Target: ASCH domain-containing protein from Trebonia sp., in a sequence that may be one domain of it: MKALTVRQPWASLIMCGAKDVECRTWMTAYRGPLLIHAGLALDQGALTAHAHLVPGDLPRGVLLGTVTMTACVRDHPSPWAEPGGWHWVLADPVPFTVPVEYRGKLGLWDVPGRSITALATRGPGRT

Starting binder, an antibody Fv: VH: EVQLVESGGGLVKPGGSLRLSCAASGFTFSSYGMNWVRQAPGKGLEWVGRINSKSSNYPTDYAAPVKGRFTISRDDSKNTLYLQMNSLKSEDTAVYYCTTGGKIPGSPGPTNYWGQGTLVTVSS VL: QSVLTQPPSVSGAPGQRVTISCTGSSSNSAMGQSIYWYQQLPGTAPKLIIYGNSFRPSGVPDRFSASKSGPSASLAITGLQAEDEADYYCQSVDLSETVELVFGTGTKVTVL

Structure prediction before any mutation:
């Protein structure tokens, strides 16, 4: 499954459904399931600006869950859309019950299907 | 302070033409795509069209009812958006708003901006 | 063309709860996207009150709430106040050809 590394708090804002557009300087033809990975970096300006939306826990270096990649456009009306780039339109966030430690990569990268199956069976309801 | 101010509305006969302007201030206008949205008296909101930013080389898109009759343009040196309306019909009678989305630096959070609108009346 | 259908009007007494539905047609791909809600006070431009299906911009009171489930979205106003008397629009995006803004048919809220 394809994955994208995103800085906190943006990764958590995507997974809670508040942030429906991710901004990148490059386009993609990829559509379908997308794993959201929270990188190690923290955007301090975003924390200040969005304090009322920030979840109480901001995990880093983890896979948070999935979204659906629905479109890649330049003119999305979302209040999250930044000028001068490509707007990756994200829908239907499905967070994992427990975030999974995983090393991130640049760009659009791959997580093996066996790893995804293991993540899907590891809910806290099994503890 | 972000401001959008429409002007150029008025009374026009069917088949006539009118040009609307939207003056923008308080943000880097050339970086943002801009939309026109209209509202007929007592009716709902209807998207008219959009012009993209300078970085995308200004592509335009139009709603089906206005395609071929309306032209959206912009002059980034004047921070101004335009709507040229030709072959006007009675169903084009509406308040016309300019609007922008996206994150504007210094804004209090996720929001968008609208002008107060300008009334166009198409009547014989 | 995509259509988002809302009730023409709803009413309530001060302090009551009112709800406004927003429903896409069976072929409306816009209901697969985020739903935004606008409040339009008489004689004014629309104001964004909900984004991302359920989130409020800064300064919007928490008596406004929203949700989305499949082809249907809902705005709720609790503790209804006289200043809530306005027109309310849901809005989504149709991405089938280009980025088209799709507004709901609108709902007038009357405070009794």
């Amino acid at each position: 499954m394809k994955a994208l590394t995103v800085r906190q708090p943006w990764a958590s804002l995507i997974m809670c459904g508040a942030k429906d557009v991710e901004c990148r300087t490059w386009m993609t033809a990829y559509r379908g399931p997308l794993l959201i990975h929270a990188g190690l970096a923290l955007d301090q300006g975003a924390l200040t600006a969005h304090a009322h939306l920030v979840p109480g826990d901001l995990p880093r270096g983890v896979l948070l869950g999935t979204v659906t990649m629905t479109a890649c456009v330049r003119d999305h009306p979302s209040p999250w859309a930044e000028p001068g780039g490509w707007h990756w339109v994200l829908a239907d966030p499905v967070p994992f019950t427990v975030p999974v430690e995983y090393r991130g990569k640049l760009g659009l990268w791959d997580v093996p299907g066996r790893s995804i199956t293991a993540l899907a069976t590891r809910g806290p309801g099994r503890t | 302070e972000v401001q959008l101010v429409e002007s150029g509305g008025g009374l026009v006969k069917p088949g006539g033409s009118l040009r609307l302007s939207c003056a923008a201030s308080g943000f880097t206008f050339s970086s943002y795509g801009m939309n026109w949205v209209r509202q007929a008296p007592g009716k709902g909101l209807e998207w008219v069209g959009r012009i993209n930013s300078k970085s995308s080389n200004y592509p335009t898109d139009y709603a089906a009812p206005v395609k071929g009759r309306f032209t959206i343009s912009r002059d980034d040196s004047k921070n101004t958006l335009y709507l040229q309306m030709n072959s006007l019909k009675s169903e084009d009678t509406a308040v016309y708003y300019c609007t922008t989305g996206g994150k504007i630096p210094g804004s209090p959070g996720p929001t968008n901006y609208w002008g107060q609108g300008t009334l166009v009346t198409v009547s014989s | 063309q995509s259509v988002l259908t809302q009730p023409p009007s709803v009413s309530g007494a001060p302090g009551q709860r009112v709800t406004i539905s927003c429903t896409g047609s069976s072929s409306n791909s816009a209901m697969g996207q985020s739903i935004y809600w606008y409040q339009q006070l008489p004689g004014t431009a629309p104001k964004l009150i909900i984004y991302g299906n359920s989130f409020r911009p800064s300064g919007v009171p928490d008596r406004f709430s929203a949700s989305k489930s499949g082809p249907s979205a809902s705005l709720a106003i609790t503790g209804l106040q006289a200043e809530d008397e306005a027109d309310y629009y849901c809005q989504s995006v149709d991405l089938s050809e280009t980025v088209e803004l799709v507004f709901g048919t609108g709902t007038k809220v009357t405070v009794l």

Every structure and every binding outcome described here is computed, and none has been measured. Residues are numbered sequentially along each chain as shown, not by an antibody scheme.

## Step 1: heavy-chain P110->V/T111->I

The template is the starting binder. Both edits lie in CDR-H3, where heavy-chain P110 packs against target P79 and W80 and T111 only grazes P79. Predicted engagement of the target by the P110->V/T111->I variant wanes sharply, and the template stays. The model settles on no reliable placement, so there are no new contacts to read. Losing proline's rigid ring beside P79 and W80 may contribute, but the two edits cannot be separated.

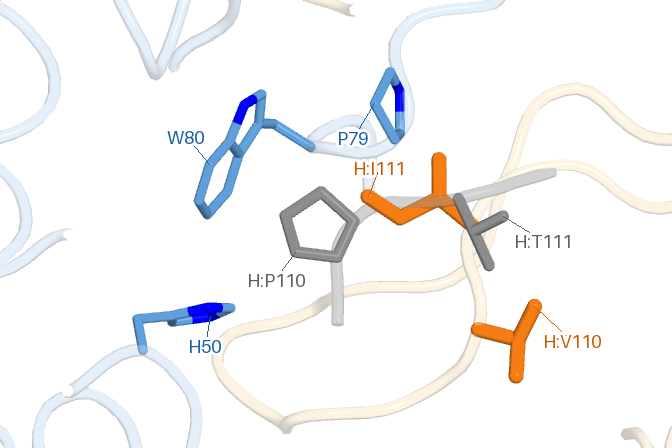
Heavy-chain P110->V/T111->I near target H50, P79 and W80, with the old side chains gray, the new ones orange and the target blue. Here and below, any dashes link polar atoms that lie close in one sampled model; a bond that most other predictions lack is treated as absent in the text.

## Step 2: heavy-chain N52->V/T111->L

Heavy-chain N52, in CDR-H2, hydrogen-bonds to target D75 and packs against it. T111 again has only a light touch on P79. Scoring N52->V/T111->L suggests much poorer predicted binding to the target, and the template is kept. No dependable pose emerges. A plausible reason is that valine's side chain cannot form a hydrogen bond with the acidic D75, though T111->L may share the blame.

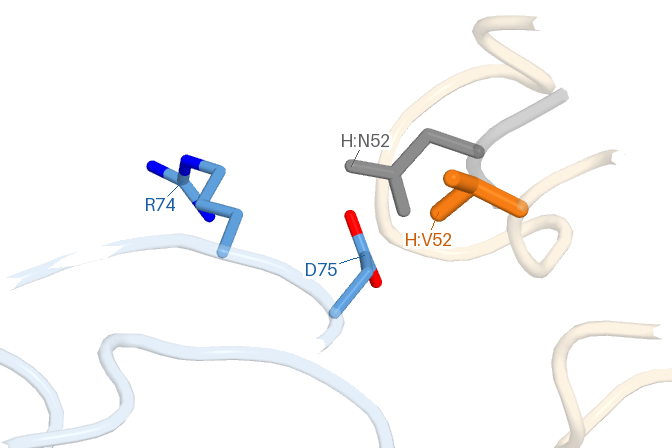
Heavy-chain N52->V beside target R74 and D75.

## Step 3: heavy-chain G101->F/G102->A/P108->G

All three edits are in CDR-H3. Heavy-chain G102 shares a backbone-to-backbone hydrogen bond with target S78, G101 lightly touches P77 and S78, and P108 has no steady contact. Note re G101->F/G102->A/P108->G: the set is predicted to weaken affinity for the target, so the template stands. F101 now packs on P79, G108 hydrogen-bonds to H52 through its own backbone, and heavy-chain K103 gains a salt bridge with E82. Against that, A102 holds no steady contact, and S31 and Y32 both lose their packing on P83. These losses may outweigh the gains.

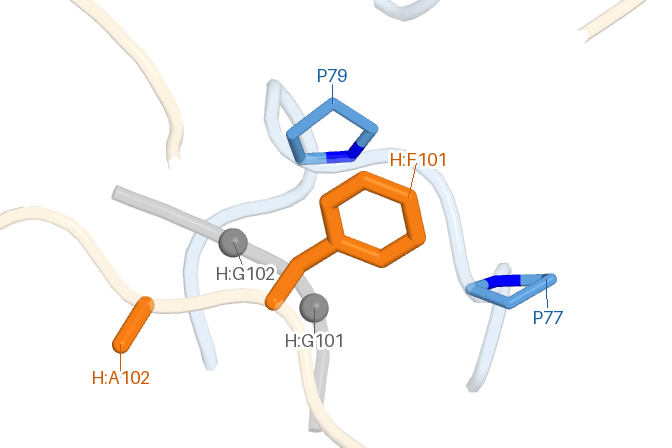
Heavy-chain G101->F and G102->A near target P77 and P79.

## Step 4: heavy-chain G102->L/K103->V/T111->S

In the template, the backbones of heavy-chain G102 and K103 hydrogen-bond with the target backbone, G102 at S78 and K103 at P79 and A81. T111 sits at the edge of P79. Consider G102->L/K103->V/T111->S. Relative to the template, the predicted affinity of this binder is greatly lowered, and nothing is carried forward. The complex is not modelled with confidence, so the contacts cannot say which edit matters.

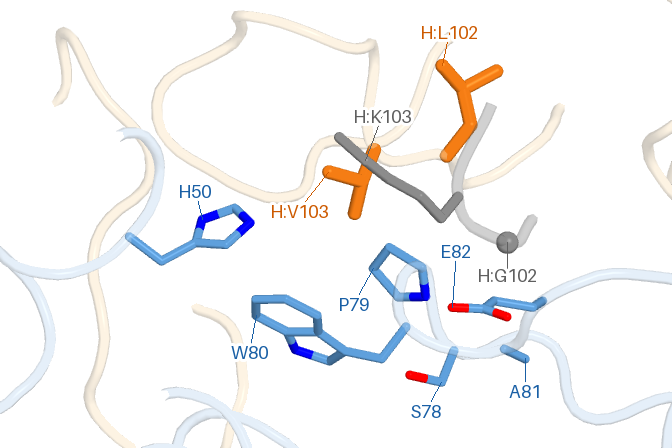
Heavy-chain G102->L and K103->V near target H50, S78, P79, W80, A81 and E82.

## Step 5: heavy-chain R50->I/T111->H

Heavy-chain R50, in CDR-H2, forms a salt bridge with target D75 and packs on it, while T111 makes slight contact with P79. Variant R50->I/T111->H is annotated as affinity-lowering by prediction, and the template remains. I50 only brushes D75, and H111 does no more at P79 than threonine did. K103 gains a salt bridge with E82, evidently without compensating. The likely reason is charge: isoleucine cannot pair with an aspartate.

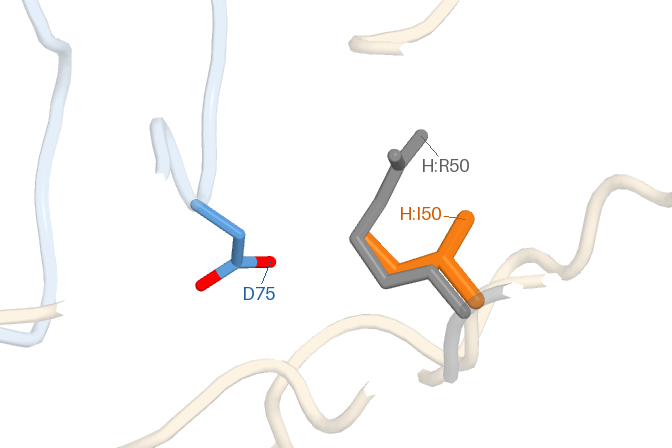
Heavy-chain R50->I beside target D75.

## Step 6: heavy-chain S31->V/G33->R

These edits fall in CDR-H1. Heavy-chain S31 packs on target P83, and G33 lies at the margin of D75. The predicted binding change for S31->V/G33->R is a large decrease, leaving the template as it was. No trustworthy pose is available. Arginine could in principle attract D75, but it is far bulkier than glycine and may not fit here.

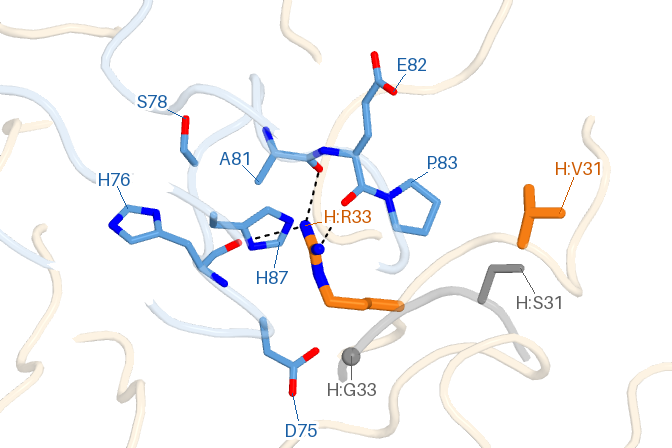
Heavy-chain S31->V and G33->R near target D75, H76, S78, A81, E82, P83 and H87.

## Step 7: heavy-chain G102->R/light-chain G52->I/V93->F

Heavy-chain G102 still holds its backbone hydrogen bond with target S78. Light-chain G52, in CDR-L2, skims G17 and A18, and light-chain V93, in CDR-L3, packs on P77. Predicted engagement of the target by the G102->R/G52->I/V93->F variant intensifies, and all three edits enter the template. The pose shifts. I52 packs on D20 and P79, and F93 covers H76 as well as P77. R102 makes only light contact, and the S78 hydrogen bond is gone. Added surface from the two larger light-chain residues may explain the gain, though no variant isolates either.

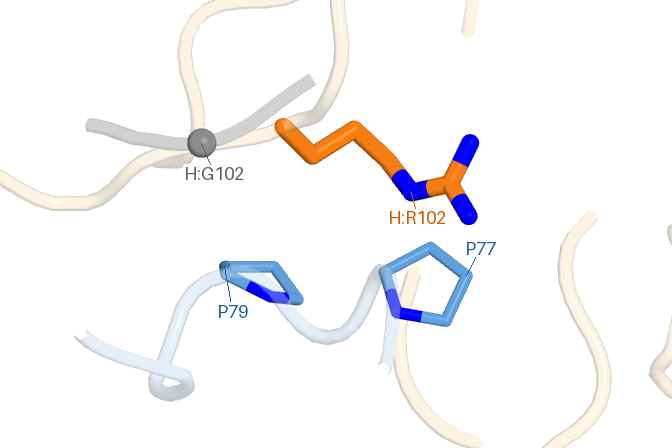
Heavy-chain G102->R near target P77 and P79.

## Step 8: heavy-chain S53->L/P59->L/light-chain F93->G

Heavy-chain S53 and P59, both in CDR-H2, lightly touch target P83 and D75 respectively. Light-chain F93 packs on H76 and P77. Scoring S53->L/P59->L/F93->G suggests much poorer predicted binding to the target, and the template holds. The pose is unreliable. Glycine has no side chain to replace phenylalanine's aromatic surface, which is one likely cause among three edits.

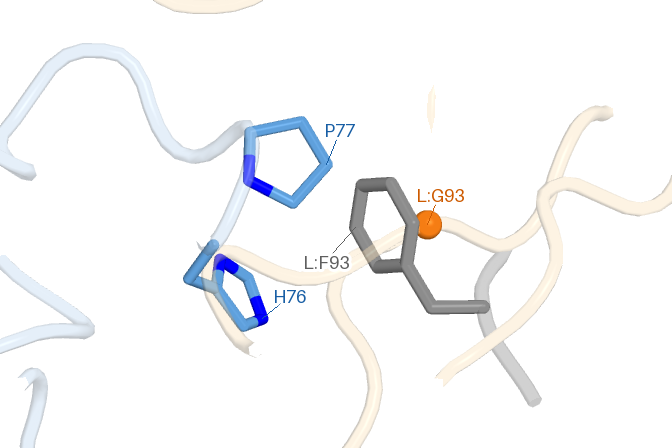
Light-chain F93->G near target H76 and P77.

## Step 9: heavy-chain G101->F/P108->G

In the current template, neither heavy-chain G101 nor P108 has a steady target contact. Note re G101->F/P108->G: the pair is predicted to improve affinity for the target, and both edits join the template. F101 packs on P77, G108 comes just within reach of H52, and light-chain V99 now packs on H76. The aromatic ring set against a proline is a reasonable explanation. The same two edits lost ground alongside G102->A, but on a different template, so alanine is a suspect rather than a proven cause.

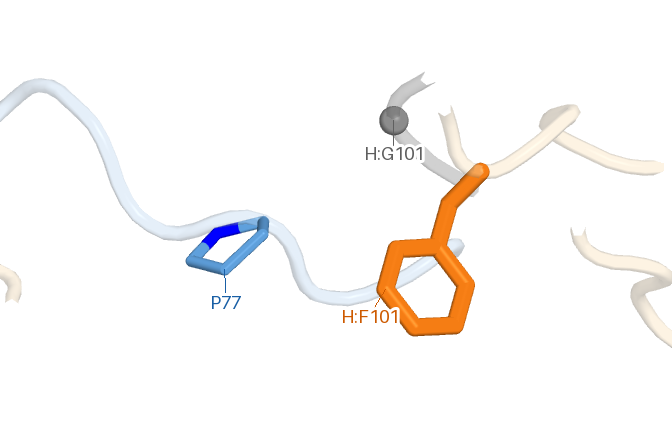
Heavy-chain G101->F beside target P77.

## Step 10: heavy-chain G33->S/light-chain N28->D/G32->R

Heavy-chain G33 and light-chain N28 have no steady target contact, and light-chain G32, in CDR-L1, merely grazes T70 and A91. Consider G33->S/N28->D/G32->R. Relative to the template, the predicted affinity of this binder is neither raised nor lowered to any real extent, and the edits are not kept. S33 and D28 remain without steady contact, and R32 touches only A91. Little changes at the interface, which fits the result.

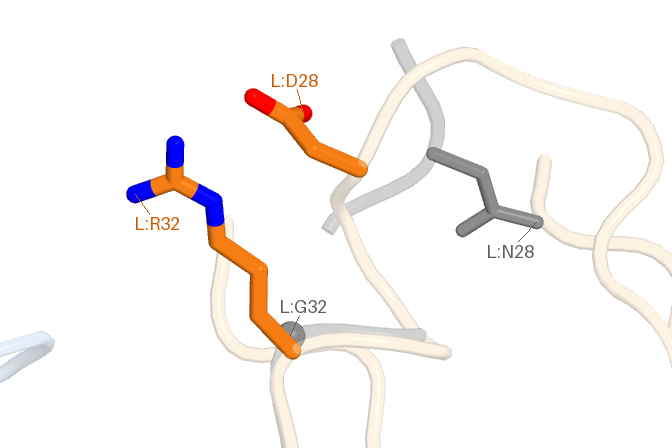
Light-chain N28->D and G32->R, with no target residue close enough to be drawn.

## Step 11: heavy-chain S53->A/light-chain Y51->L

Heavy-chain S53 lies lightly against target P83. Light-chain Y51, a framework residue, has slight contact with L53. Variant S53->A/Y51->L is annotated as affinity-lowering by prediction, so the template is unchanged. A53 packs on P83, L51 shifts to a light touch on P79, and heavy-chain F101 and P110 gain packing on P79 and W80 respectively. Light-chain L95 loses H76. With more contacts gained than lost, the interface does not explain the decline.

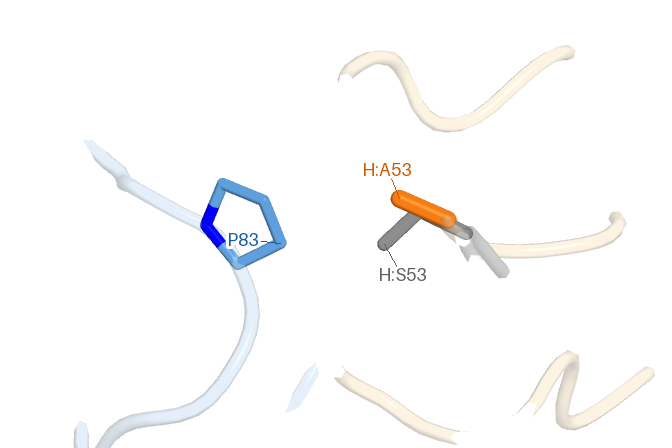
Heavy-chain S53->A beside target P83.

## Step 12: light-chain F93->R/L95->T/V99->L

These CDR-L3 residues form a largely nonpolar patch: F93 packs on target H76 and P77, L95 on A71, H76 and V89, and V99 on V73, D75, H76 and P77. The predicted binding change for F93->R/L95->T/V99->L is a large decrease, and the template stays. No firm pose results. Placing a charged and a polar side chain in this patch probably hurts, but the contributions cannot be divided.

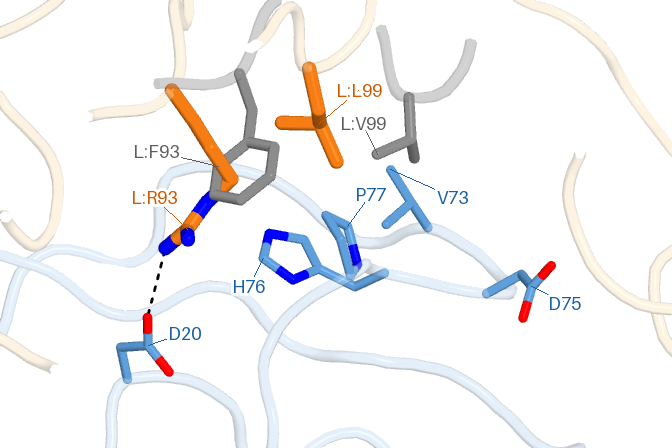
Light-chain F93->R and V99->L near target D20, V73, D75, H76 and P77.

## Step 13: heavy-chain N52->H/light-chain F55->L/F93->V

Heavy-chain N52 hydrogen-bonds to and packs on target D75. Light-chain F55, in CDR-L2, packs on G17 and A18, and F93 on H76 and P77. Predicted engagement of the target by the N52->H/F55->L/F93->V variant wanes, and none of it is adopted. H52 keeps both interactions with D75, and heavy-chain S56 adds a hydrogen bond there. L55 retains only A18, V93 only P77, and V99 loses H76. The smaller light-chain side chains are the likelier weakness.

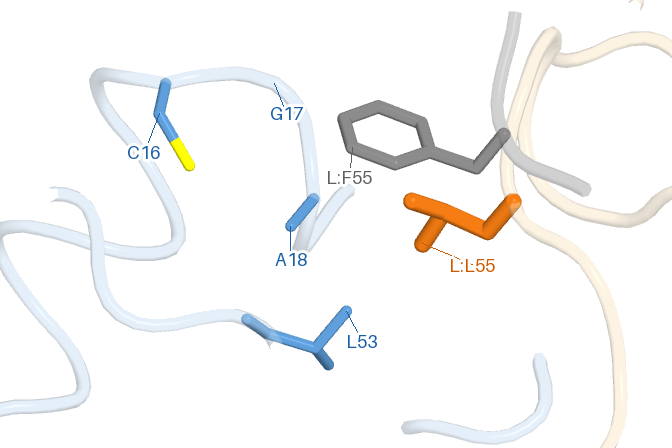
Light-chain F55->L near target C16, G17, A18 and L53.

## Step 14: heavy-chain G108->T/P110->L/light-chain I52->Y

Heavy-chain G108 lightly meets target H52, P110 packs on P79, and light-chain I52 packs on D20. Scoring G108->T/P110->L/I52->Y suggests much poorer predicted binding to the target, and the template persists. The placement is too uncertain to give contacts. Tyrosine is bulkier than isoleucine and may crowd its site, but either heavy-chain edit could matter equally.

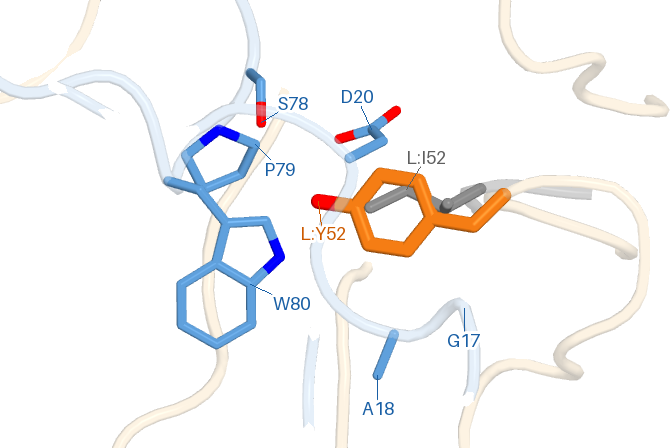
Light-chain I52->Y near target G17, A18, D20, S78, P79 and W80.

## Step 15: heavy-chain S55->F/light-chain S34->Y/L95->T

Heavy-chain S55, in CDR-H2, just reaches target P83 and G84. Light-chain S34 hydrogen-bonds to D20, and L95 packs on A71, H76 and V89. Note re S55->F/S34->Y/L95->T: the set is predicted to weaken affinity for the target severely, and the template is retained. No secure pose is found. Threonine offers less nonpolar surface than leucine against A71 and V89, a probable but unisolated factor.

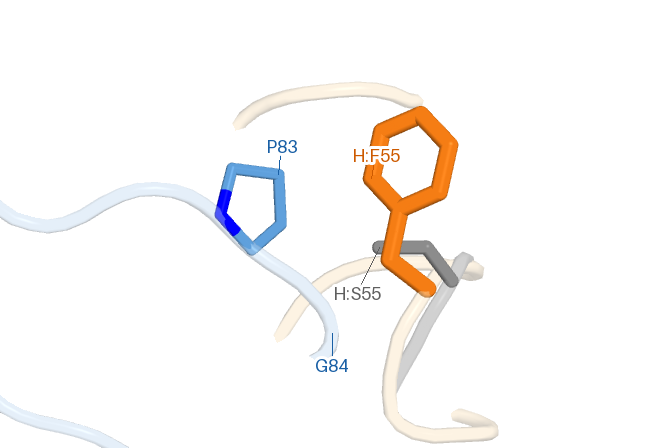
Heavy-chain S55->F near target P83 and G84.

## Step 16: heavy-chain I104->P/light-chain S34->P/Y51->L

Heavy-chain I104, in CDR-H3, lightly touches target H50 and P79. Light-chain S34 hydrogen-bonds to D20, and Y51 makes slight contact with L53. Consider I104->P/S34->P/Y51->L. Relative to the template, the predicted affinity of this binder is greatly lowered, and no edit is kept. The model gives no convincing pose. Proline's side chain has no group to hydrogen-bond with D20, which may account for part of the loss.

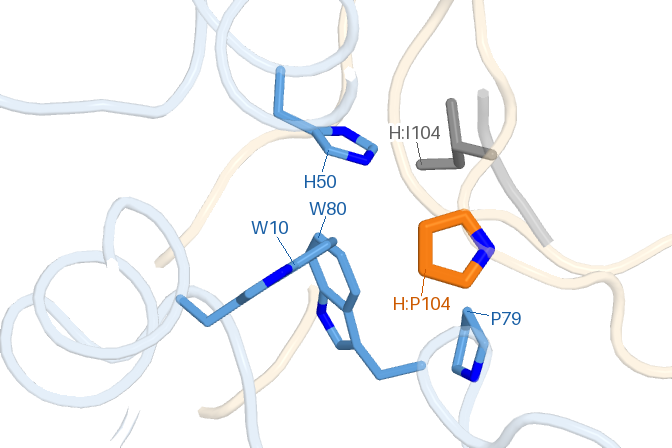
Heavy-chain I104->P near target W10, H50, P79 and W80.

## Step 17: heavy-chain S55->A/R102->Y/light-chain G32->R

Heavy-chain S55 lightly touches target P83 and G84, R102 has no steady contact, and light-chain G32 grazes T70 and A91. Variant S55->A/R102->Y/G32->R is annotated as affinity-enhancing by prediction, and all three edits enter the template. Y102 packs on P77, S78 and P79 and forms a backbone-to-backbone hydrogen bond with P77. A55 packs on P83, R32 still makes only light contacts, and heavy-chain P59 gains packing on D75, while light-chain L95 loses H76. Tyrosine's aromatic surface against the prolines is the likeliest contributor, though the edits were not tested apart.

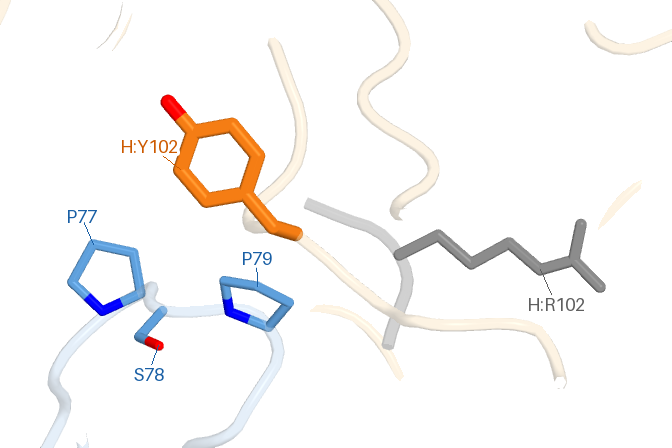
Heavy-chain R102->Y near target P77, S78 and P79.

## What this target favors

The last template is the overall best, and its predicted binding is far better than the starting binder's. It carries heavy-chain S55->A, G101->F, G102->Y and P108->G with light-chain G32->R, G52->I and V93->F.

Best binder: VH: EVQLVESGGGLVKPGGSLRLSCAASGFTFSSYGMNWVRQAPGKGLEWVGRINSKASNYPTDYAAPVKGRFTISRDDSKNTLYLQMNSLKSEDTAVYYCTTFYKIPGSGGPTNYWGQGTLVTVSS VL: QSVLTQPPSVSGAPGQRVTISCTGSSSNSAMRQSIYWYQQLPGTAPKLIIYINSFRPSGVPDRFSASKSGPSASLAITGLQAEDEADYYCQSFDLSETVELVFGTGTKVTVL

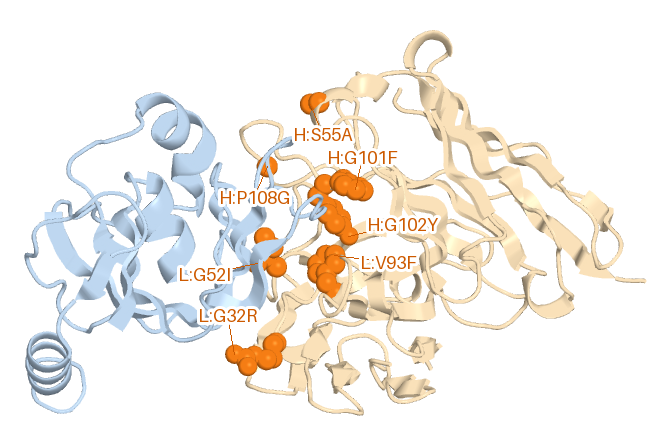
The whole complex, with the target pale blue, the binder pale orange and the side chains that differ from the start shown as orange spheres.

The predictions favor nonpolar and aromatic side chains around the target's P77-P79 loop. Heavy-chain F101 and Y102 and light-chain F93 serve this role, with heavy-chain P110 and I104 best left alone. At light-chain 93, valine, glycine and arginine all appear in weaker variants. At heavy-chain 102, alanine and leucine do too, whereas arginine came in with a gain and tyrosine with a further one.

Target D75 favors a hydrogen-bonding partner at heavy-chain 52. Asparagine serves; histidine keeps the contact, but within a weaker set. R50 is worth keeping, since its loss accompanied a decline, although it is not among the best binder's main contacts. Heavy-chain D61 sits near D75 with like charge, so more acid there is unwise. D20 favors a small hydrogen-bonding residue, serine, at light-chain 34.

The light chain should keep nonpolar residues at 52, 55, 95 and 99, where I52, F55, L95 and V99 cover the surface from G17 to V89. Near P83, small alanine at heavy-chain 55 came with a gain and bulky phenylalanine with a large loss. Large residues at heavy-chain 33 and 53, and proline at heavy-chain 104 or light-chain 34, are best avoided. Most of these edits were tested in groups, so each lesson is a computed tendency rather than a settled rule.